# Reviewing a minibinder against a Legionella phosphoesterase domain

The binder covered a mixed surface of helix, strand and loop on the Swiss Army Knife 2H phosphoesterase domain-containing protein from Legionella. Its first and fourth helices lay across aromatic and charged side chains, while its C-terminal tail reached toward the target's strands.

Target sequence: MDKFEKIILTELAGERVLQVTSKLAAEGVIQQRDNFCYLKINDDYIHHTHPFLNEYGVIEKPAYFIPPDDVGAHISIIYPEEDNVPQTIVGQIHSFSICGLLKAQYGSREYFALAVSSPSLTAFRQTHHLAEKPTFKGQEIFFHITIGVRDCFENTINTPSRK

Starting binder, 86 residues: MLSKYEILDKLDEAAMAMLRLQQRYRSGEVSREEAKKEIKEIIEALGIMPEKEKEKLYKNFDDLESVFRIFFKYIKKKRKKLKIYV

Predicted starting complex, target first:
């Protein structure tokens, strides 16, 4: 019997971040790694949006860019913990839309993410006999692009700052 | 060997326990000696902290705010090495 922390969502003012994403191709290619199915997208969805998170504090990029685990920017489609792991057709192209900027709190971590809408990814999950929305840590979530991560204990690490 | 997801869960559990202890210590709810005992229990329950890291932490037991800082730096470093996709 698994017990998971509740994911707490906070909507953030994302107007400038969304403007940056409007200049990027809204398409990606399905990939699979370590029983994780994702849509690989342009890395600039992270590199060009992450600087705008500075107004919320010291926030790191996700650790997606260091070989050999360099999946890069992506939209999570099927997590490894989901019950049905379909035979994924690597190479499929899917499009998406950016809907907003959110902060997700889970346990001792905070995730900063672009909310994503993709009818074709929803249909992809349904074709493989999965729910419309991904399930993470026992909870239904929306499609998203993680662009930043922060530990809730960052202030305790005693990082010098100017007041 | 524990999977990287099992290790992540252990790190999260220990971090949450330590955060709660830090707040109780700062508020005066627990004494310094009670806090030291709970810190040792959290580290033992985590079970994966190398002896060198424990030595660095315990060397600073005269200053529990330093202990909390050292512990959280360890958690952060270990999480980065796991490279979990979200």
């Amino acid at each position: 019997m698994d017990k998971f922390e509740k994911i707490i969502l906070t909507e953030l003012a994302g107007e400038r971040v969304l403007q940056v994403t409007s200049k990027l191709a809204a398409e990606g290619v399905i990939q699979q790694r370590d029983n994780f199915c994702y849509l690989k997208i342009n890395d600039d969805y992270i590199h060009h949006t992450h600087p705008f998170l500075n107004e919320y504090g010291v926030i790191e990029k996700p650790a997606y860019f260091i070989p050999p685990d360099d999946v890069g920017a992506h939209i999570s489609i099927i997590y490894p913990e989901e019950d049905n792991v379909p035979q994924t057709i690597v190479g499929q192209i899917h499009s998406f839309s950016i809907c907003g900027l959110l902060k997700a709190q889970y346990g001792s971590r905070e995730y900063f993410a672009l909310a994503v809408s993709s009818p074709s990814l929803t249909a992809f999950r349904q074709t493989h006999h999965l729910a419309e929305k991904p399930t993470f840590k026992g909870q239904e979530i929306f499609f998203h692009i993680t662009i930043g991560v922060r530990d809730c204990f960052e202030n305790t690490i005693n990082t010098p700052s100017r007041k | 060997m524990l999977s990287k997801y099992e290790i992540l869960d252990k790190l999260d559990e220990a971090a949450m326990a330590m955060l709660r202890l830090q707040q109780r210590y700062r508020s005066g709810e627990v004494s310094r000696e009670e806090a030291k005992k709970e810190i040792k229990e959290i580290i033992e329950a985590l079970g994966i902290m190398p002896e060198k890291e424990k030595e660095k932490l315990y060397k600073n037991f005269d200053d529990l705010e330093s202990v909390f800082r050292i512990f959280f730096k360890y958690i952060k470093k270990k999480r980065k090495k796991l490279k979990i996709y979200v």

All structures and outcomes here came from computational prediction, and none from an assay. Each step changed the baseline, meaning the best design so far. All changes were to the binder.

## Step 1: lysine 73 to methionine

Binder Lys73, in helix 4, rested against target Ile157. Computed against the baseline, the change was flat for binding and was not kept. Methionine made the same contact, suggesting that it relied on the side chain's carbons more than its charge.

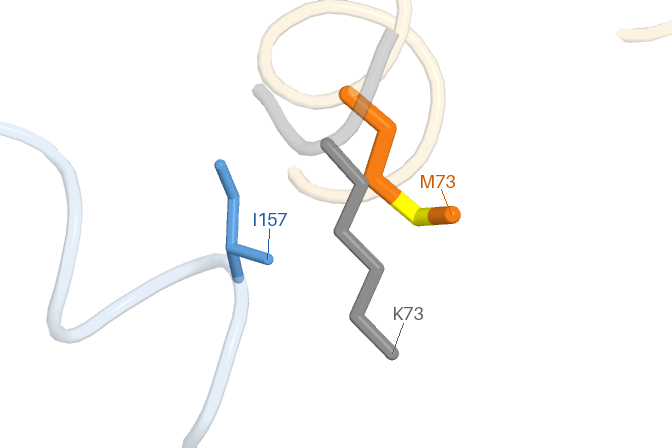
Lysine 73 to methionine beside Ile157, with the old side chain gray, the new one orange and the target blue. In every panel, a dashed line is a polar contact in that particular model; some don't hold up in repeat predictions, and the text doesn't count them.

## Step 2: leucine 19 to isoleucine, phenylalanine 72 to leucine, lysine 80 to arginine, tyrosine 85 to phenylalanine

Binder Leu19, in helix 1, touched target Phe153, and Phe72, in helix 4, covered target Phe153, Thr156 and Ile157. Binder Lys80 paired with target Glu60, while the tail's Tyr85 lay against target Phe36, Tyr64 and Val71.

Our model suggested that these changes hindered recognition, and they were dropped. The binder could not be placed reliably, leaving no contacts to explain the loss. Individually conservative substitutions were not harmless in combination.

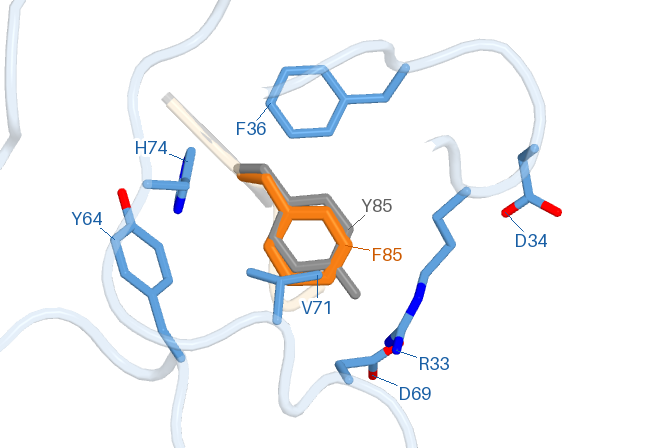
Tyrosine 85 to phenylalanine near target Phe36, Tyr64 and Val71.

## Step 3: serine 66 to valine

Binder Ser66, in helix 4, had no lasting contact with the target. The predicted consequence of the change was preserved binding, and the baseline stood. Valine also stayed clear, so its added hydrophobic surface apparently had nothing to bury against.

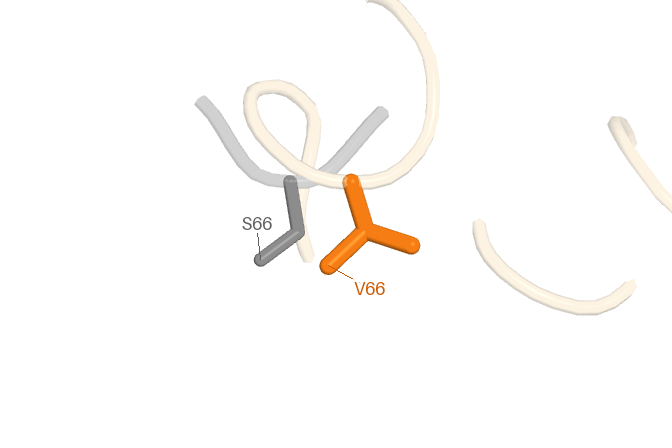
Serine 66 to valine, with no target residue near enough to draw.

## Step 4: arginine 26 to glutamine

Binder Arg26, in helix 1, only grazed target Thr156. When glutamine was introduced, the prediction was steady binding, and arginine stayed. Gln26 held no contact, while hydrogen bonds appeared from binder Asp12 to the target's Ser108 backbone and from binder Arg69 to target Ser161. Position 26 seemed peripheral.

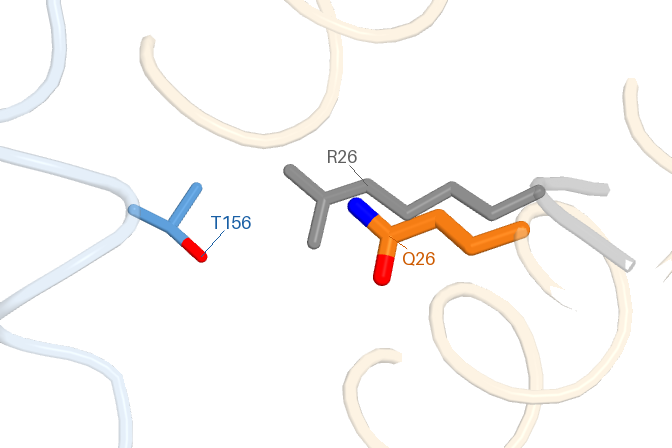
Arginine 26 to glutamine near target Thr156.

## Step 5: tyrosine 85 to proline

Binder Tyr85 sat against target Phe36, Tyr64 and Val71. With proline in place, the binder was predicted to outbind the baseline, which it replaced.

Pro85 kept those partners. Binder Lys4 and Asp12 gained salt bridges to target Asp34 and Arg109, respectively, and binder Lys83 reached target Ile66, although binder Ala15 drew back from target Phe153. Proline restricts backbone rotation, so it may have held the tail in a suitable shape while still offering a nonpolar ring.

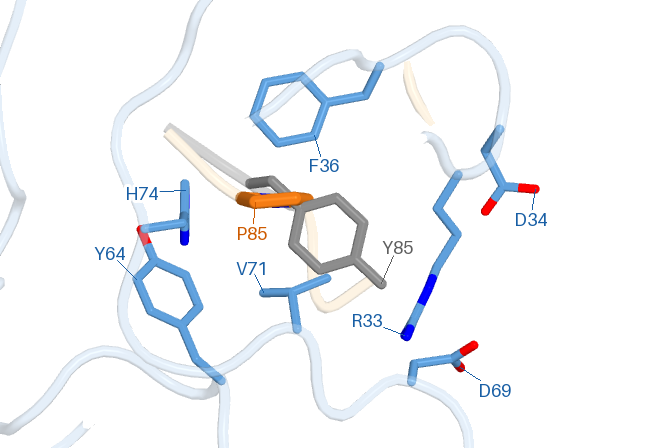
Tyrosine 85 to proline among target Phe36, Tyr64 and Val71.

## Step 6: tyrosine 5 to tryptophan, serine 66 to leucine, phenylalanine 72 to tyrosine, lysine 83 to isoleucine

Binder Tyr5 touched target Pro80 and hydrogen-bonded to the Asp34 backbone. Ser66 skimmed target Ser161, Phe72 covered the target's Phe153 patch, and Lys83 lay against target Ile66 and Asp69. Computed against the baseline, the set was strongly negative for binding and was discarded.

Trp5 lost the hydrogen bond, Leu66 made no stable contact, Tyr72 kept its partners and Ile83 added target Ala63. The newly gained salt bridges disappeared, though binder Lys4 switched to target Asp69, and binder Gln22 lost its bond to target Thr156. Lost polar contacts may have mattered, but no single change could be blamed.

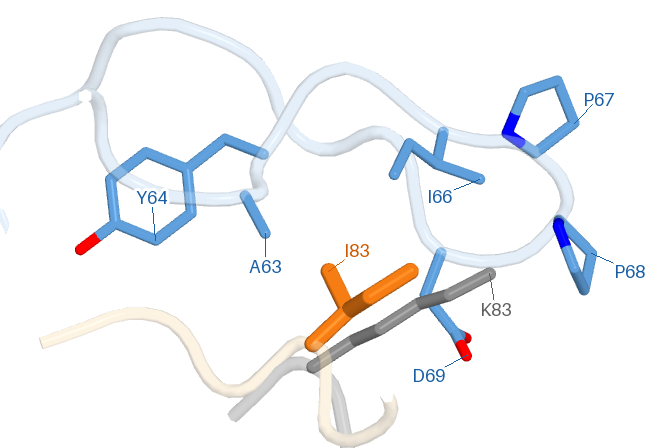
Lysine 83 to isoleucine near target Ala63, Ile66 and Asp69.

## Step 7: alanine 15 to histidine, arginine 69 to histidine

Binder Ala15 brushed target Ser108 and Phe153, while Arg69 leaned on target Thr156 and Ile157. Our model suggested that the histidines severely hindered recognition, so neither was kept. No dependable complex emerged. A ring might have crowded the space alanine occupied, but the change at 69 could equally have been responsible.

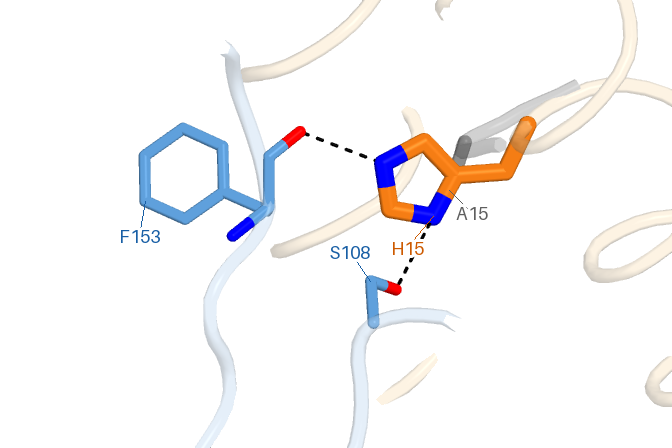
Alanine 15 to histidine beside target Ser108 and Phe153.

## Step 8: tyrosine 5 to valine, aspartate 9 to glutamine, leucine 19 to isoleucine, proline 85 to phenylalanine

Binder Tyr5 met target Asp34 and Pro80, and Asp9 formed a salt bridge with target Lys137. Leu19 touched target Ser108 and Phe153, and Pro85 occupied the site by target Phe36. The predicted consequence was weakened binding, and the baseline stood.

Val5 lost contact, Gln9 bonded to the target's Lys3 backbone instead, and Ile19 retained only Phe153. Phe85 added target Asp69, yet the contacts gained elsewhere with proline vanished. That fitted a role for proline in positioning the binder, although the other changes could also have contributed.

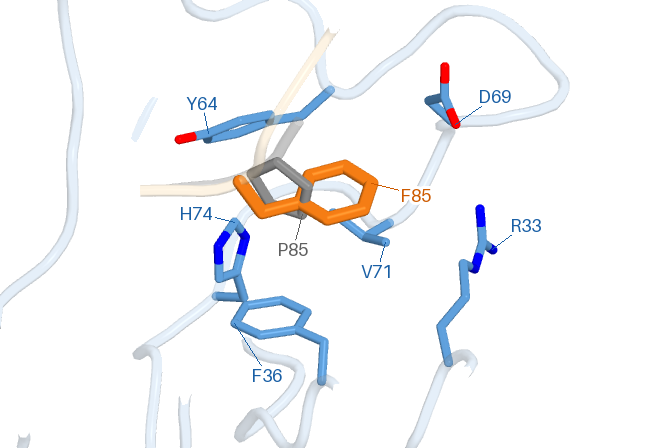
Proline 85 to phenylalanine near target Phe36, Tyr64, Asp69 and Val71.

## Step 9: leucine 19 to tyrosine, arginine 79 to lysine

Binder Leu19 lay against target Ser108 and Phe153. Binder Arg79, in helix 4, bonded to target Ser108 and paired with Asp151, but also pressed against the like-charged Arg109. Introducing both changes gave much looser predicted binding, and they were dropped.

Lys79 reproduced arginine's contacts, while Tyr19 traded Ser108 for target Cys152, and binder Lys4 lost target Asp34. Tyrosine may have been too bulky, but the contacts did not explain so large a loss.

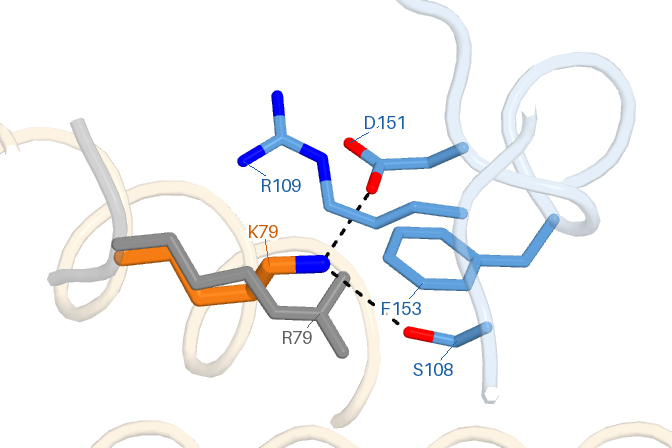
Arginine 79 to lysine among target Ser108, Arg109, Asp151 and Phe153.

## Step 10: arginine 20 to leucine, phenylalanine 68 to isoleucine, lysine 83 to glutamine, valine 86 to proline

Binder Arg20 paired with target Glu5, Phe68 grazed target Thr156, and Lys83 touched target Ile66 and Asp69. The terminal Val86 nestled against target Tyr111 and Phe136, its backbone bonding to target Tyr64, Ser76, Tyr79 and His144. With these changes, the binder was predicted to fall far short of the baseline, which remained.

Leu20 and Ile68 held no contacts, and Gln83 bonded to the target's Asp69 backbone. Pro86 lost Phe136 and the hydrogen bond to Tyr64, while Pro85 slipped off target Val71. A distorted tail was one plausible cause.

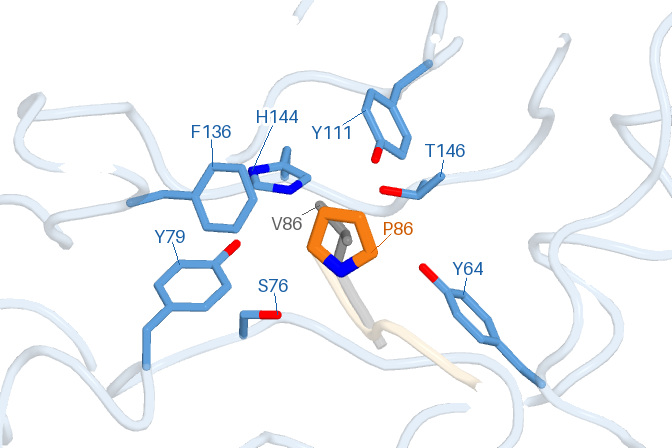
Valine 86 to proline near target Tyr64, Ser76, Tyr111, Phe136 and His144.

## Step 11: leucine 19 to lysine, arginine 79 to methionine

Binder Leu19 touched target Ser108 and Phe153, and Arg79 met target Ser108, Arg109 and Asp151. Computed against the baseline, the pair was strongly negative for binding and was rejected. The binder's position became uncertain. Placing a charge against Phe153 could have been costly, though methionine also removed the means to pair with Asp151.

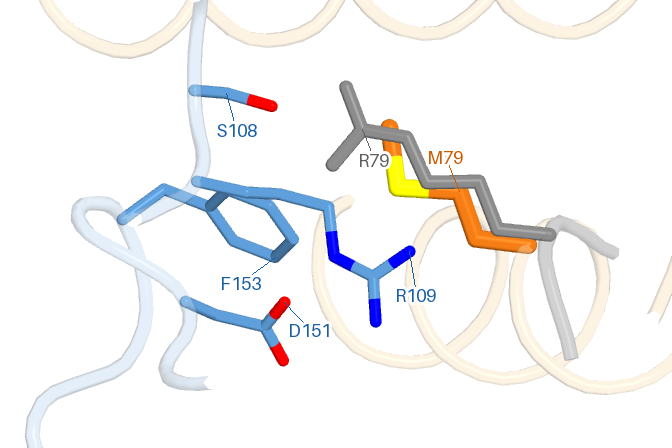
Arginine 79 to methionine near target Ser108, Arg109, Asp151 and Phe153.

## Step 12: leucine 8 to phenylalanine, lysine 73 to arginine

Binder Leu8, in helix 1, contacted target Arg109, and Lys73 contacted target Ile157. Our model suggested that the pair enhanced recognition, and both changes entered the baseline.

Phe8 lay against target Lys137. Arg73 kept Ile157 and hydrogen-bonded to its backbone, which methionine could not do. Binder Asp12 exchanged target Arg109 for hydrogen bonds with Ser108, and binder Ala15 regained target Phe153. Either substitution might have seated the helices better.

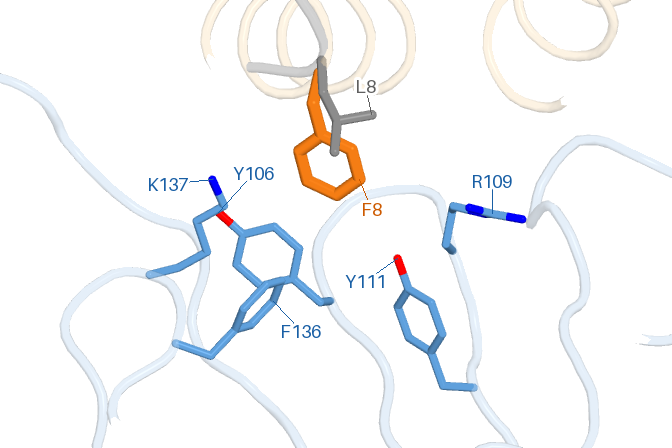
Leucine 8 to phenylalanine near target Arg109, Phe136 and Lys137.

## Step 13: glutamate 13 to asparagine, arginine 26 to lysine, arginine 79 to phenylalanine, valine 86 to isoleucine

Binder Glu13 had no steady partner, and Arg26 skimmed target Thr156. Arg79 sat between target Asp151 and Arg109, while Val86 met target Tyr111 and Phe136. The predicted consequence was strengthened binding, and all four changes were carried forward.

Asn13 and Lys26 held no contacts. Phe79 lay against target Arg109 and Phe153, and binder Lys76 picked up the salt bridge to Asp151. Ile86 kept valine's nonpolar partners. An aromatic face may have suited Arg109 better than a positive charge, and isoleucine may have filled its site more fully, but neither was tested alone.

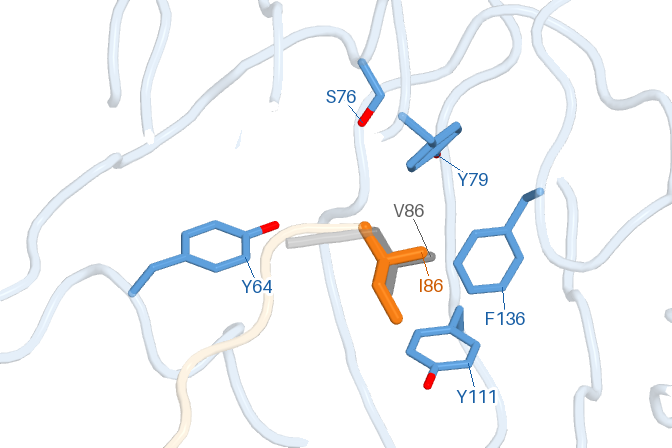
Valine 86 to isoleucine near target Tyr64, Ser76, Tyr111 and Phe136.

## Step 14: aspartate 9 to glutamate, arginine 20 to tyrosine, phenylalanine 72 to methionine, lysine 76 to methionine

Binder Asp9 and Arg20 paired with target Lys137 and Glu5, respectively. Phe72 covered the target's Phe153 patch, and Lys76 formed salt bridges with target Glu60, Asp151 and Glu154. Once these changes were introduced, predicted binding was far looser, and the baseline stood.

No trustworthy arrangement was found. Removing the positive charge from that acidic cluster was a reasonable suspect, as was losing the ring at 72.

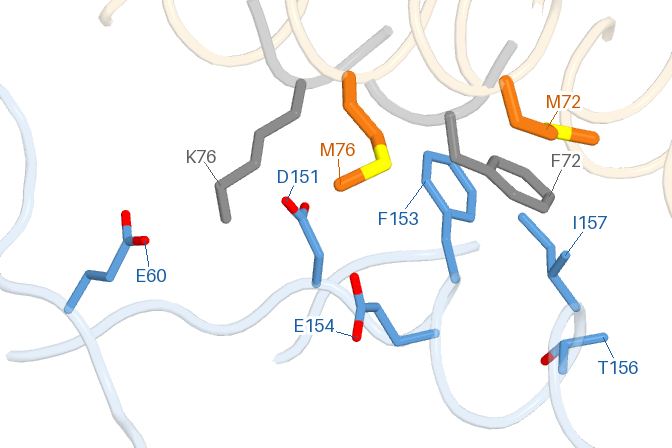
Lysine 76 and phenylalanine 72 to methionine near target Glu60, Asp151, Phe153, Glu154 and Ile157.

## Step 15: arginine 20 to tyrosine

Binder Arg20, in helix 1, formed a salt bridge with target Glu5. With tyrosine in place, the binder was predicted to match the baseline, so arginine stayed.

Tyr20 settled against target Phe4, and binder Phe8 gained target Arg109, Phe136 and Lys137. The salt bridge seemed replaceable, which pointed to the other changes as the cause of the previous step's loss.

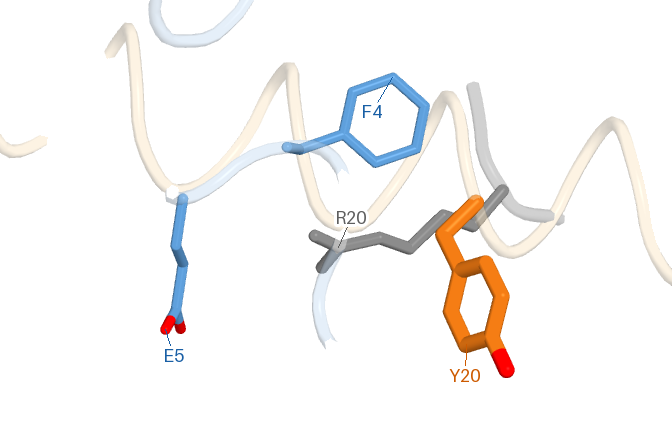
Arginine 20 to tyrosine beside target Phe4 and Glu5.

## Step 16: aspartate 9 to tyrosine

Binder Asp9, in helix 1, paired with target Lys137. Computed against the baseline, tyrosine was positive for binding and was adopted.

Tyr9 hydrogen-bonded to target Glu81 and lay against Glu81, Phe136 and Lys137. Binder Tyr5 also reached Phe136, Phe8 met target Arg109, and Lys4 paired with target Asp69, although Lys80 lost target Glu60. A ring that buried surface while offering a hydroxyl probably served this site better than an exposed charge pair.

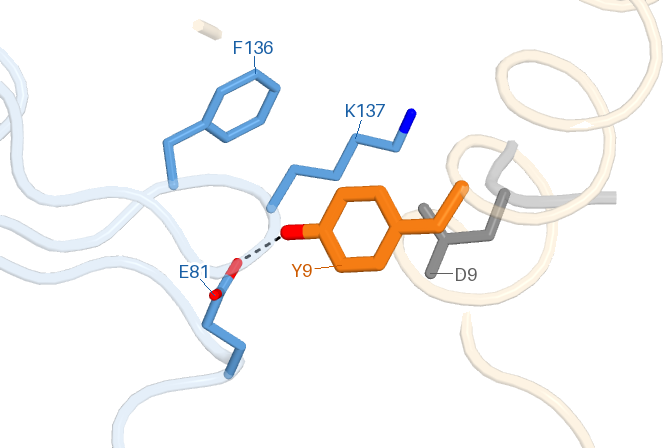
Aspartate 9 to tyrosine among target Glu81, Phe136 and Lys137.

## Step 17: phenylalanine 79 to arginine, isoleucine 86 to valine

Binder Phe79 touched target Arg109 and Phe153, and Ile86 touched target Tyr111 and Phe136. Our model suggested that restoring the original residues greatly hindered recognition, so the baseline was retained.

Arg79 recovered Ser108 and Asp151 on the target, along with the like-charge approach to Arg109. Val86 kept its nonpolar partners and added target Thr146. However, binder Tyr5 and Tyr9 lost Phe136, and Phe8 lost Arg109. Phe79, Ile86 or both therefore seemed to support the seating of helix 1.

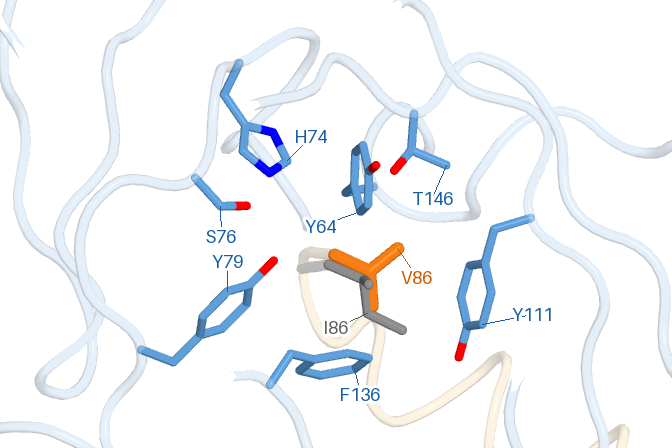
Isoleucine 86 to valine near target Tyr111, Phe136 and Thr146.

## Step 18: glutamine 22 to histidine, phenylalanine 72 to tyrosine, phenylalanine 79 to glutamine, lysine 80 to leucine

Binder Gln22 hydrogen-bonded to target Thr156, Phe72 and Phe79 both touched target Phe153, and Lys80 brushed target Glu60. The predicted consequence was greatly weakened binding, and nothing was kept. The complex was too uncertain to interpret, though making both neighbors of Phe153 more polar may have undermined that patch.

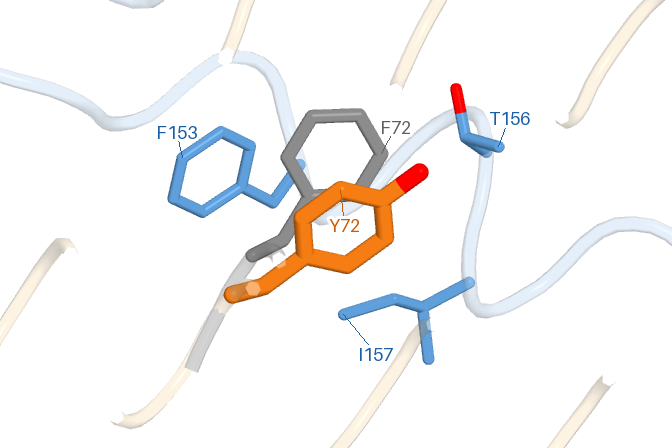
Phenylalanine 72 to tyrosine beside target Phe153, Thr156 and Ile157.

## The resulting design and the target's preferences

The best design came from step 16. It carried Phe8, Tyr9, Asn13, Lys26, Arg73, Phe79, Pro85 and Ile86, had a confidently modelled interface, and was predicted to bind far better than the start.

Final binder: MLSKYEIFYKLDNAAMAMLRLQQRYKSGEVSREEAKKEIKEIIEALGIMPEKEKEKLYKNFDDLESVFRIFFRYIKKKFKKLKIPI

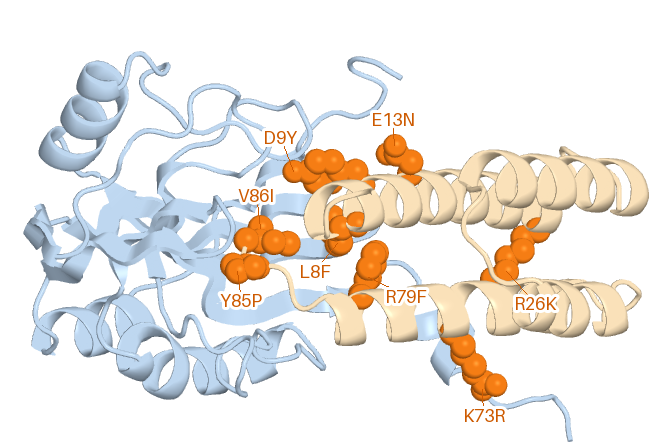
The final complex, with the target pale blue, the binder pale orange and the changed side chains as orange spheres.

The predictions favored nonpolar cover for target Phe153 from binder Ala15, Leu19, Phe72, Ile75 and Phe79. Beside this patch, binder Lys76 supplied a positive charge for target Glu60, Asp151 and Glu154, and Gln22 hydrogen-bonded to target Thr156. Long side chains at binder positions 69 and 73 lay against target Ile157.

Around target Phe136, the predictions favored aromatic residues at binder positions 5, 8 and 9, with Asp12 and Asn13 supplying polar partners for target Lys137. In the tail, they favored proline at 85 and a branched hydrophobic residue at 86, its backbone available for hydrogen bonds. Only Tyr9 and Pro85 improved predicted binding as isolated changes.

Binder positions 20, 26 and 66 tolerated the single substitutions tried. Every set that replaced Leu19, Phe72 or Lys76 fared worse, as did those with histidine at 15, proline at 86 or arginine restored at 79. The predictions argued against those changes, with the caveat that each was tested only alongside others.